# Fitting a minibinder to an aromatic and acidic surface

How does a small helical protein hold on to a surface where rings and negative charges lie side by side? Rings generally favor being covered, while carboxylates give up their water reluctantly unless a polar partner replaces it. That was the problem posed by our target, a bacterial integron cassette protein, at a site made mostly of strands.

The target sequence, possibly one domain of the protein: MKSSKPGEATSVSVENITPFGIWLYVKDKEYFLNYKDYPYFKDQTLNAIQNVQLLHGFHLYWPELDVDLEIDNLENPEKYPLKYNKQ

The starting minibinder, 71 residues long: QSYYEQAREAMERFARAGGGASPAERAEYERLLRRLAALPPGSPEWREVYRRMWRTPMDHKLRRFARRAAQ

Computed backbone of the complex, before any changes:
């Protein structure tokens, strides 16, 4: 279970991409990630946005964008300020 | 193949391709990998070590290298 293929739709997918943000489906919940709070997705290719993985059941990763989010961050954004990994 | 073995193979591929990481960066990452391998996968402590690993310079370099190799 080291990787899920994007086409298997087992636990995560980007369901809709709009002018204002993206709709992300994780397990049985949907999240709207607006571009104001999640600028990483603005002006990116459809393929890059749709290429998302759920790692270890809690960690979301977009390899083409090098964007990582945790499900807990989506539900509690004020407790987990969004950060780029920049070192 | 274990997560530890996969990570070590990734570090070897990075080094063979001329990737630069200091001995301190490699040692830090290896310590975290050994700690991760010793914890129950998915446990609270495992997730904490995993988050620390994700933020290290070594892990950043390995992910960047893998992304470029896939283009």
């Amino acid at each position: 279970m080291k990787s899920s293929k994007p086409g298997e739709a087992t636990s995560v997918s980007v369901e809709n991409i709009t002018p204002f943000g993206i709709w992300l489906y994780v397990k049985d919940k949907e999240y709207f990630l607006n571009y104001k709070d999640y600028p990483y997705f603005k002006d990116q290719t459809l393929n890059a946005i749709q290429n998302v993985q759920l790692l270890h059941g809690f960690h979301l990763y977009w390899p083409e964008l090098d964007v990582d989010l945790e499900i807990d961050n989506l539900e509690n954004p004020e407790k987990y300020p969004l950060k780029y990994n920049k070192q | 193949q274990s997560y530890y073995e996969q990570a070590r193979e990734a570090m070897e591929r990075f080094a063979r391709a001329g990737g630069g990481a200091s001995p301190a960066e490699r040692a830090e990452y290896e310590r975290l990998l050994r700690r991760l391998a010793a914890l129950p996968p998915g446990s609270p402590e495992w997730r904490e070590v995993y988050r620390r690993m994700w933020r290290t310079p070594m892990d950043h370099k390995l992910r960047r290298f893998a992304r470029r190799a896939a283009q």

Every structure and binding effect here was inferred by computation, and none was measured.

Let's get our bearings. In the binder's third helix, Trp46, Arg47 and Tyr50 gathered around target Phe58, with the two aromatics also reaching target His56. Binder Trp54 lay against target Leu55, His59, Tyr61 and Asp68, while binder Arg51 and Arg55 paired with target Glu70 and Asp68, respectively. From the fourth helix, Arg63 met target Tyr61 and Asp66, and Arg67 rested on the target loop at Pro63 and Glu64.

A script chose the mutations. Each variant was built on, and compared with, the best design so far, which I'll call the working design. Mutations always refer to the binder.

## Arg55 to Ala

Changing Arg55 to Ala left predicted affinity about the same, and the mutation was not kept. The salt bridge from the third helix to target Asp68 disappeared, alanine found no lasting partner, and the binder shifted. Apparently this charge pair was dispensable, as salt bridges can be when water competes for both partners.

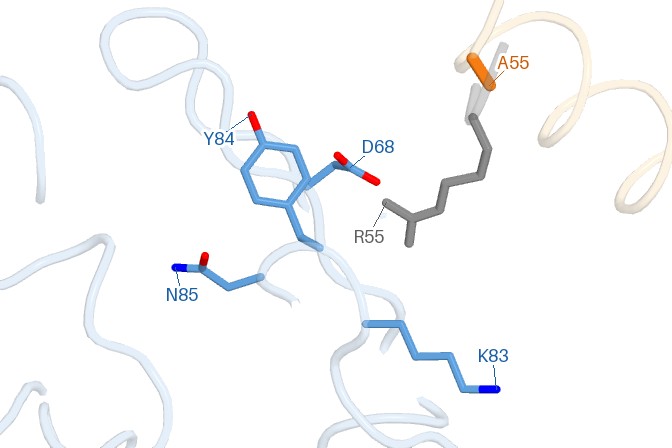
Arg55 to Ala, with the old side chain in gray, the new one in orange, and target Asp68, Lys83, Tyr84 and Asn85 in blue. These views use one predicted model apiece and draw its polar contacts as dashes; the text follows the consensus of the predictions, so the two can differ.

## Pro57 to Phe

With Pro57 to Phe, predicted affinity was lower, so proline stayed. This fourth-helix residue had no persistent contact with the target, and the variant could not be placed reliably. The contacts don't explain the loss, though proline's rigid backbone may have helped shape the start of the helix.

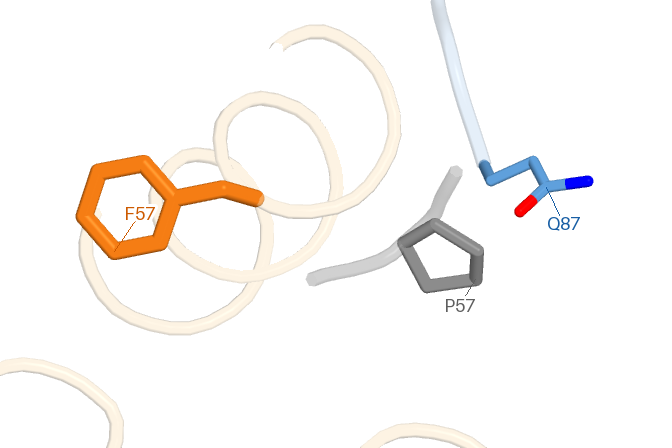
Pro57 to Phe, overlaid on the earlier pose near target Gln87.

## Trp54 to Gln, Thr56 to Gly and Arg67 to Phe

Together, Trp54 to Gln, Thr56 to Gly and Arg67 to Phe gave a predicted loss and were dropped. No dependable binding arrangement emerged. Glutamine removed the broad ring that had covered target Leu55, His59 and Tyr61 and hydrogen bonded to Asp68. But glycine could also have loosened a binder loop, and phenylalanine changed what faced target Pro63 and Glu64, so we can't single out a cause.

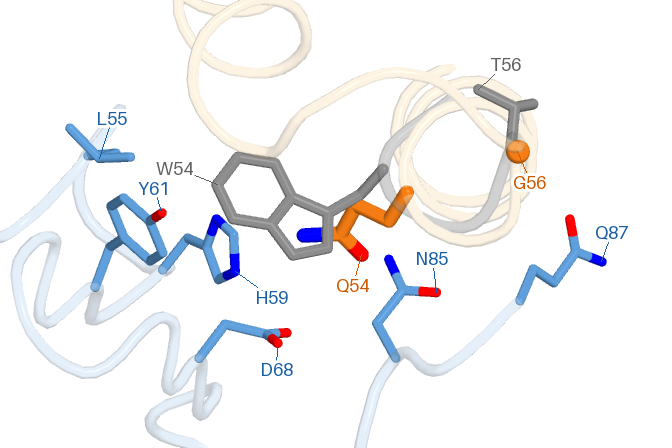
Trp54 to Gln and Thr56 to Gly, overlaid on the earlier pose with target Leu55, His59, Tyr61 and Asp68.

## Arg67 to His

Arg67 to His produced a large predicted gain and became the working design. Histidine lay against target Pro63 and Glu64, just as arginine had. The differences appeared elsewhere on the fourth helix as the binder moved: His60 gained a hydrogen bond to target Asp66, and Arg64 gained one to the backbone of target Pro63. The benefit may therefore have come from reseating the helix, more than from histidine's own contacts.

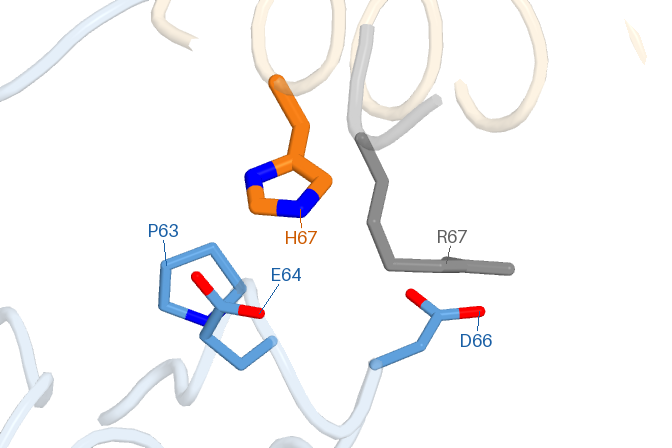
Arg67 to His beside target Pro63, Glu64 and Asp66.

## Tyr3 to Phe

Predicted affinity was much lower after Tyr3 to Phe, and the variant was set aside. Tyrosine, in the first helix, had touched target Met1 and His56. Phenylalanine lacks only the hydroxyl, yet the binder's placement became uncertain. No hydrogen bond to the target had been evident for that hydroxyl, so the size of the loss went unexplained.

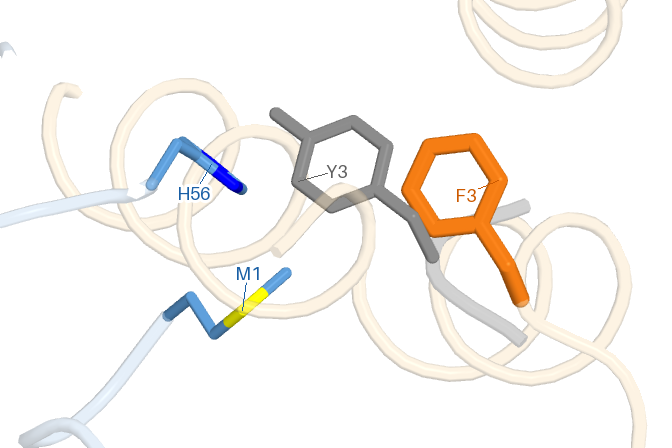
Tyr3 to Phe, overlaid on the earlier pose with target Met1 and His56.

## Tyr3 to Phe and His67 to Trp

Pairing Tyr3 to Phe with His67 to Trp brought a large predicted loss, leaving the working design unchanged. Phe3 only grazed target His56, while Trp67 kept contact with target Pro63 and Glu64. As the binder shifted, its Trp54 left target Leu55 and Tyr61, lost its hydrogen bond to Asp68, and met Glu70. Binder Arg63 gained a salt bridge to target Asp68, which apparently did not compensate.

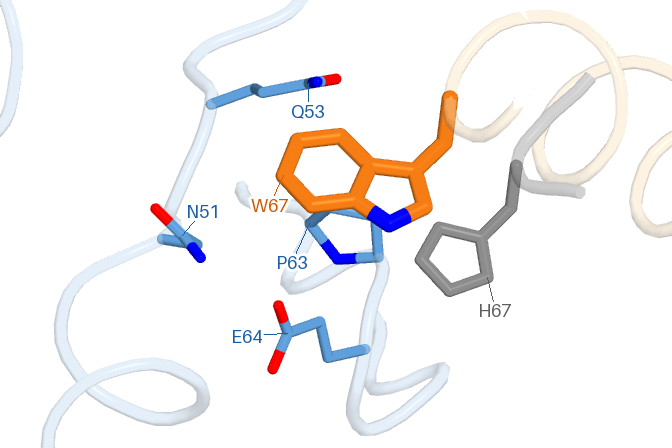
His67 to Trp with target Asn51, Gln53, Pro63 and Glu64.

## Tyr3 to Phe, Gly42 to Val and Asp59 to Ser

For Tyr3 to Phe, Gly42 to Val and Asp59 to Ser, predicted affinity was higher, and all three entered the working design. The binder settled differently, with Phe3 against target His56 but no longer Met1. In a binder loop, Val42 reached target Phe58, where glycine had made no lasting contact. Binder position 59 had no steady partner before or after.

Valine's nonpolar branches suit an aromatic ring, and removing an aspartate might ease repulsion from an acidic target. Both are plausible contributions, but neither was isolated.

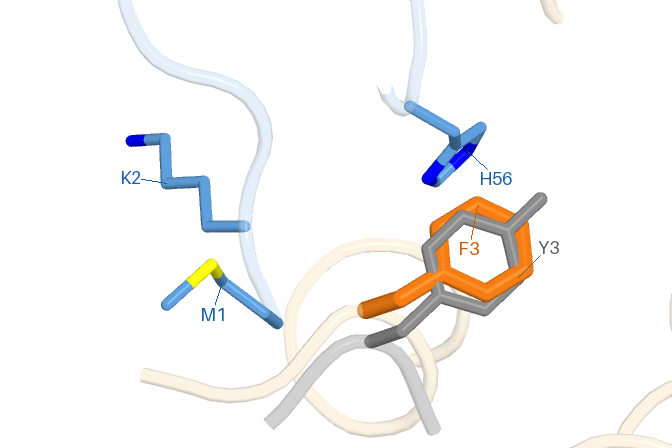
Tyr3 to Phe near target Met1, Lys2 and His56.

## Gln1 to Gly, Phe3 to Met and Trp54 to Phe

A large predicted loss followed Gln1 to Gly, Phe3 to Met and Trp54 to Phe, so none was retained. The binder's first residue stayed disengaged, and Met3 merely brushed target His56. Phe54 still met target His59, Tyr61 and Asp68 but no longer reached Leu55. The smaller ring may have covered too little, although the thinner contact at position 3 could also have mattered.

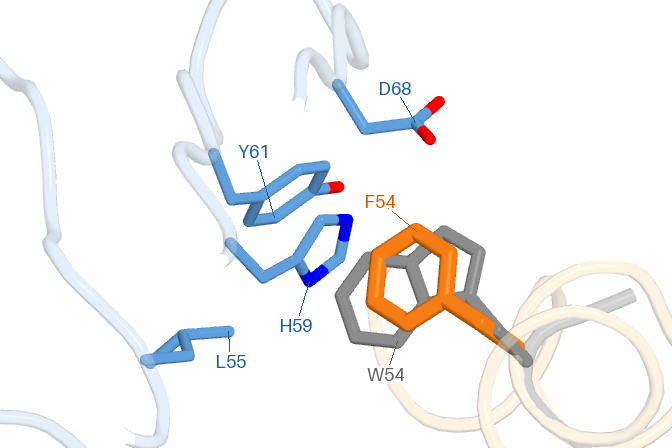
Trp54 to Phe among target Leu55, His59, Tyr61 and Asp68.

## Arg63 to His

On its own, Arg63 to His made predicted affinity much lower, and arginine stayed. It had done two jobs from the fourth helix, lying against target Tyr61 and forming a salt bridge with Asp66. Histidine is shorter and usually neutral, so it probably could not do both, though the variant gave no trustworthy arrangement to inspect.

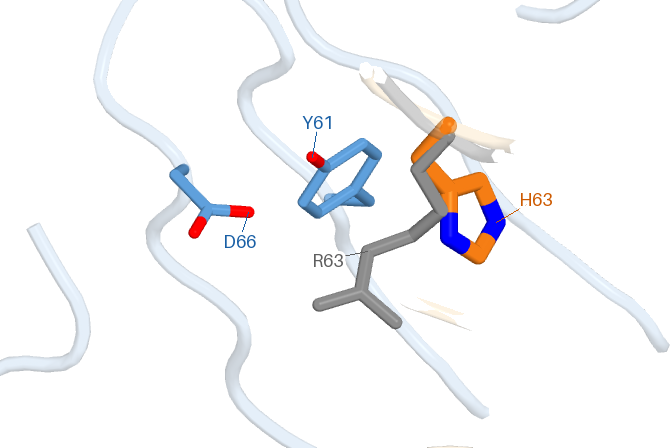
Arg63 to His, overlaid on the earlier pose with target Tyr61 and Asp66.

## Ser2 to Trp and Trp54 to Lys

The variant with Ser2 to Trp and Trp54 to Lys showed a large predicted loss and was discarded. Its position on the target was unresolved. Ser2 had made no regular contact, whereas Trp54 had spanned target Leu55, His59, Tyr61 and Asp68. Lysine might seem suited to that aspartate, but it offers no flat face to the neighboring rings. I suspect that mutation, without being able to clear the other.

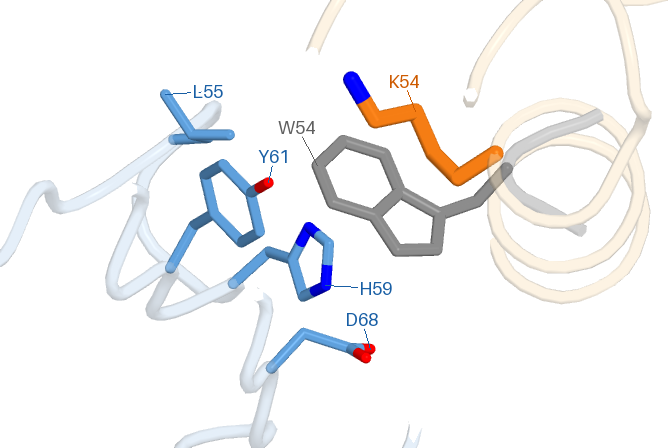
Trp54 to Lys, overlaid on the earlier pose with target Leu55, His59, Tyr61 and Asp68.

## Arg47 to Lys and His67 to Arg

Predicted affinity was essentially unchanged by Arg47 to Lys with His67 to Arg, and the working design stood. Lys47 preserved both the contact with target Phe58 and the salt bridge that arginine by then made to target Asp72. Arg67 touched target Pro63 as well as Glu64 and paired with Asp66, while binder His60 lost its hydrogen bond to that same aspartate. This looked like an even trade, and it suggested that histidine at 67 was not essential in this setting.

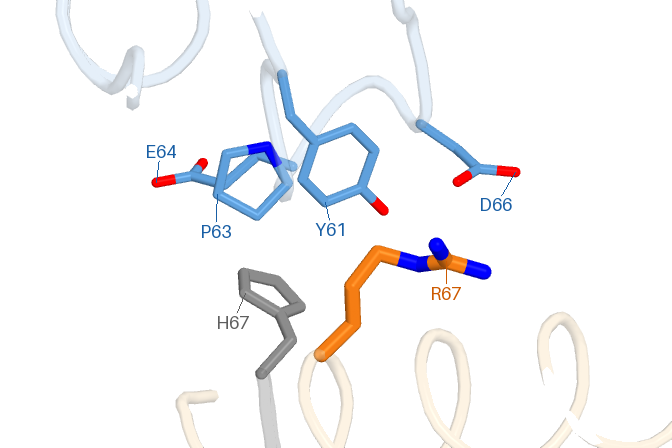
His67 to Arg with target Tyr61, Pro63, Glu64 and Asp66.

## Phe3 to Ile and Arg47 to Tyr

Phe3 to Ile and Arg47 to Tyr led to much lower predicted affinity and were not adopted. Ile3 still met target His56, and Tyr47 still met target Phe58, but the salt bridge to Asp72 was gone. Elsewhere, binder Val42 lost target Phe58, binder Trp46 lost target His56, and binder His60 lost its bond to target Asp66. Given that lysine had been tolerated, positive charge at 47 may have mattered, though neither replacement was tested alone.

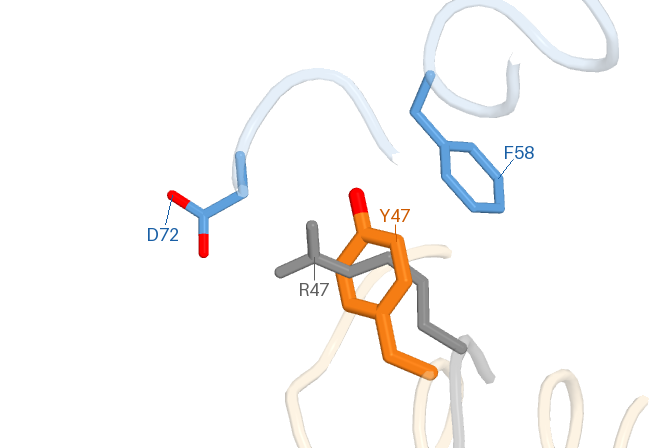
Arg47 to Tyr beside target Phe58 and Asp72.

## Tyr50 to Met, Arg63 to Pro and Arg64 to Tyr

Combining Tyr50 to Met, Arg63 to Pro and Arg64 to Tyr caused a large predicted loss, and the set was rejected. With no reliable complex, we can only consider what was removed. Tyr50 had covered target His56, Phe58 and His59, hydrogen bonding to the last. Arg63 had engaged target Tyr61 and Asp66, while Arg64 had hardly reached Asp66. Proline could also have disrupted the fourth helix.

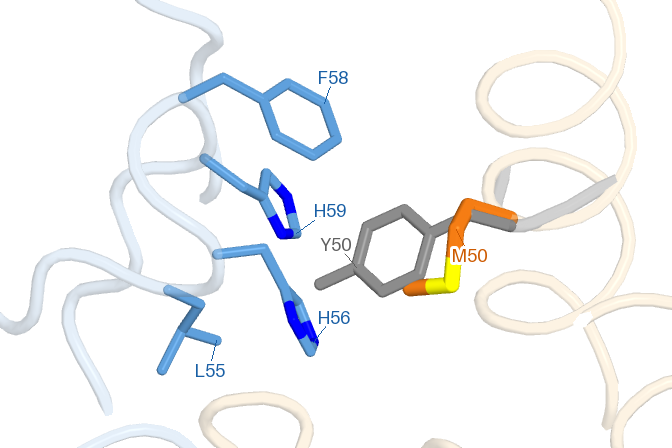
Tyr50 to Met, overlaid on the earlier pose with target Leu55, His56, Phe58 and His59.

## Trp46 to Tyr

After Trp46 to Tyr, predicted affinity was much lower, so tryptophan remained. Its fused rings had stretched from the third helix across target His56 and Phe58, and with tyrosine the binder found no convincing placement. Being aromatic was apparently insufficient here, and tryptophan's size and shape probably counted.

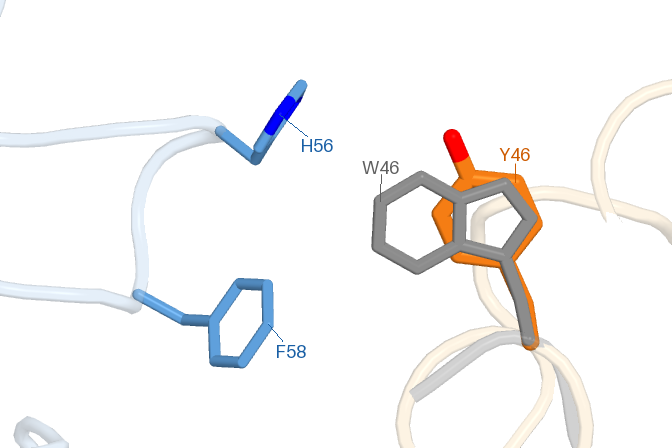
Trp46 to Tyr, overlaid on the earlier pose with target His56 and Phe58.

## His60 to Arg and His67 to Trp

His60 to Arg with His67 to Trp yielded a predicted gain, and both joined the working design. At position 60, a hydrogen bond to target Asp66 became a salt bridge. Trp67 covered target Pro63 and Glu64, where histidine had by then touched only Glu64. Between them, binder Arg64 settled against target Asp66 and gained a hydrogen bond to the backbone of target Glu64.

Arginine suits a carboxylate, and proline often nestles against aromatic rings, so either mutation could have helped. Notice that Trp67 had earlier appeared in a losing variant, with different companions.

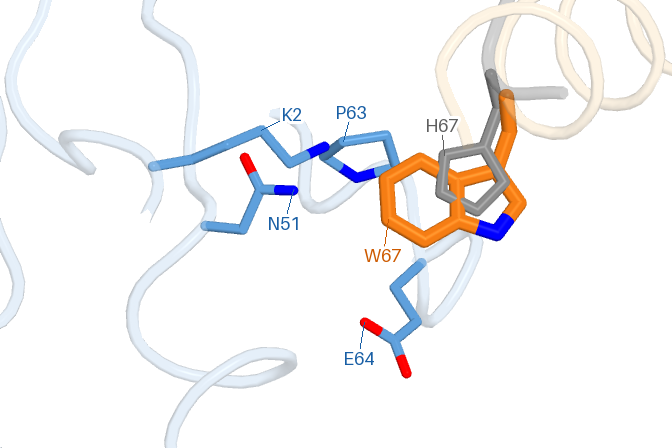
His67 to Trp with target Lys2, Asn51, Pro63 and Glu64.

## Val42 to Asp and Trp54 to Asn

The result of Val42 to Asp and Trp54 to Asn was a large predicted loss, and neither went forward. The binding geometry was uncertain. Aspartate put a charge where valine had touched target Phe58, and asparagine, although able to donate a hydrogen bond, was probably too small to replace tryptophan across target Leu55, His59, Tyr61 and Asp68.

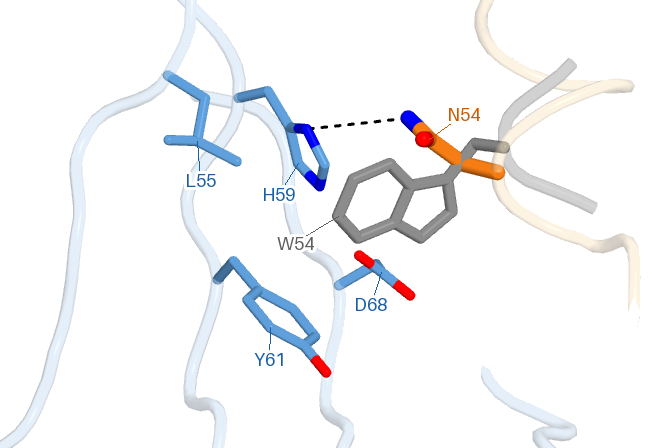
Trp54 to Asn among target Leu55, His59, Tyr61 and Asp68.

## Trp46 to Ala, Trp54 to Arg and Trp67 to Arg

Predicted affinity came out much lower for Trp46 to Ala, Trp54 to Arg and Trp67 to Arg, so the working design held. The variant could not be positioned with confidence. It had lost the rings facing target Phe58, Tyr61 and Pro63, respectively. Since arginine at 67 had been tolerated before, the two third-helix mutations were the likelier causes.

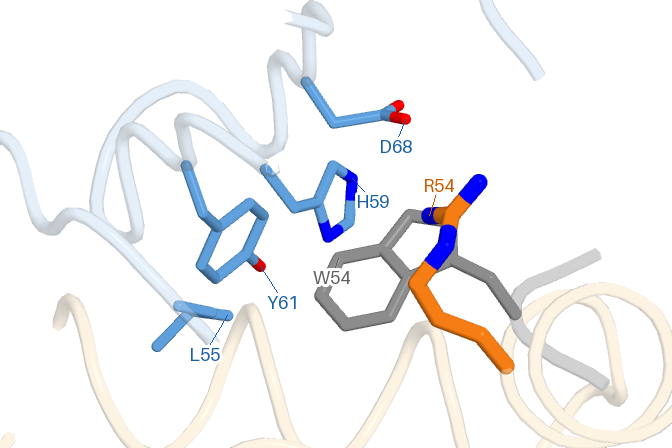
Trp54 to Arg, overlaid on the earlier pose with target Leu55, His59, Tyr61 and Asp68.

## Val42 to Ala and Arg64 to Met

Val42 to Ala plus Arg64 to Met gave lower predicted affinity and was not kept. Ala42 lost target Phe58 and only skimmed His56. Met64 still lay against target Asp66, but the hydrogen bonds to the backbone of target Pro63 and Glu64 vanished, consistent with a side chain that has no donor. Either loss could have contributed.

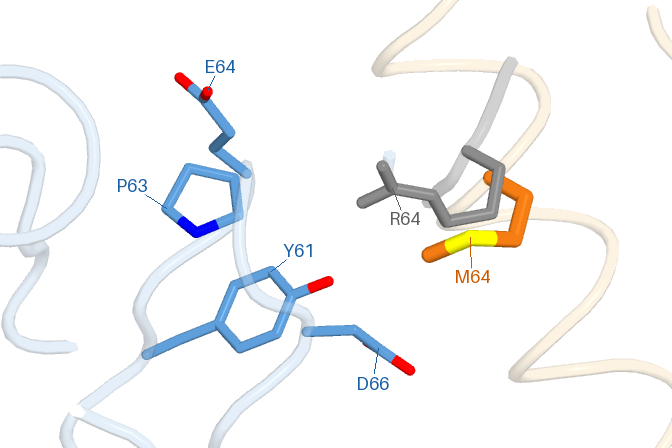
Arg64 to Met near target Tyr61, Pro63, Glu64 and Asp66.

## The final design and what this target wants

The best design overall carried Tyr3 to Phe, Gly42 to Val, Asp59 to Ser, His60 to Arg and Arg67 to Trp, the last by way of histidine. Its predicted affinity was much higher than at the start, and its interface was modelled with confidence.

Its sequence: QSFYEQAREAMERFARAGGGASPAERAEYERLLRRLAALPPVSPEWREVYRRMWRTPMSRKLRRFAWRAAQ

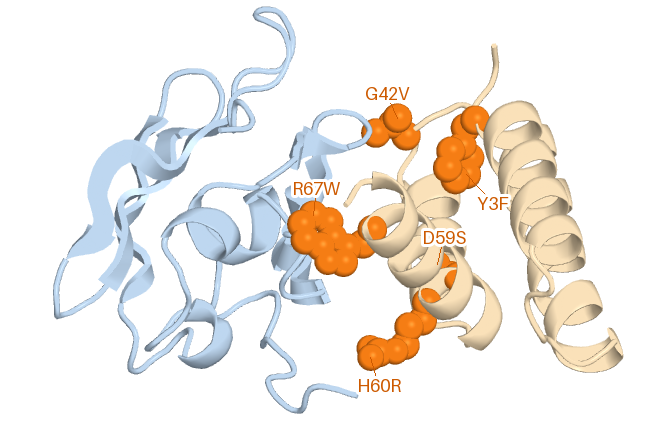
The final complex, with the target in pale blue, the binder in pale orange, and side chains that differ from the start as orange spheres.

So what should we take away? The predictions favored large aromatics along the binder's third helix: Trp46 over target His56 and Phe58, Tyr50 hydrogen bonding to target His59, and Trp54 spanning target Leu55, His59 and Tyr61 while bonding to Asp68. Binder Phe3 and Val42 extended that nonpolar cover, although Phe3 fared well only in combination.

Around this core, they favored long positive side chains facing the target's acids: arginine or lysine at binder position 47 for Asp72, and arginines at 60 and 63 for Asp66. Binder Arg51 paired with target Glu70 but was never varied. At the target's Pro63 and Glu64 loop, the preferred design used Arg64 to donate hydrogen bonds to the backbone and Trp67 for cover, though position 67 also accepted histidine and arginine.

The predictions argued against shrinking Trp46 or shortening Arg63, and every variant that replaced Trp54 lost ground, always alongside other mutations. The salt bridge from binder Arg55, by contrast, seemed expendable. In these models, the target favored broad rings over its aromatic patch, with positive side chains that could both lie against its surface and reach a carboxylate.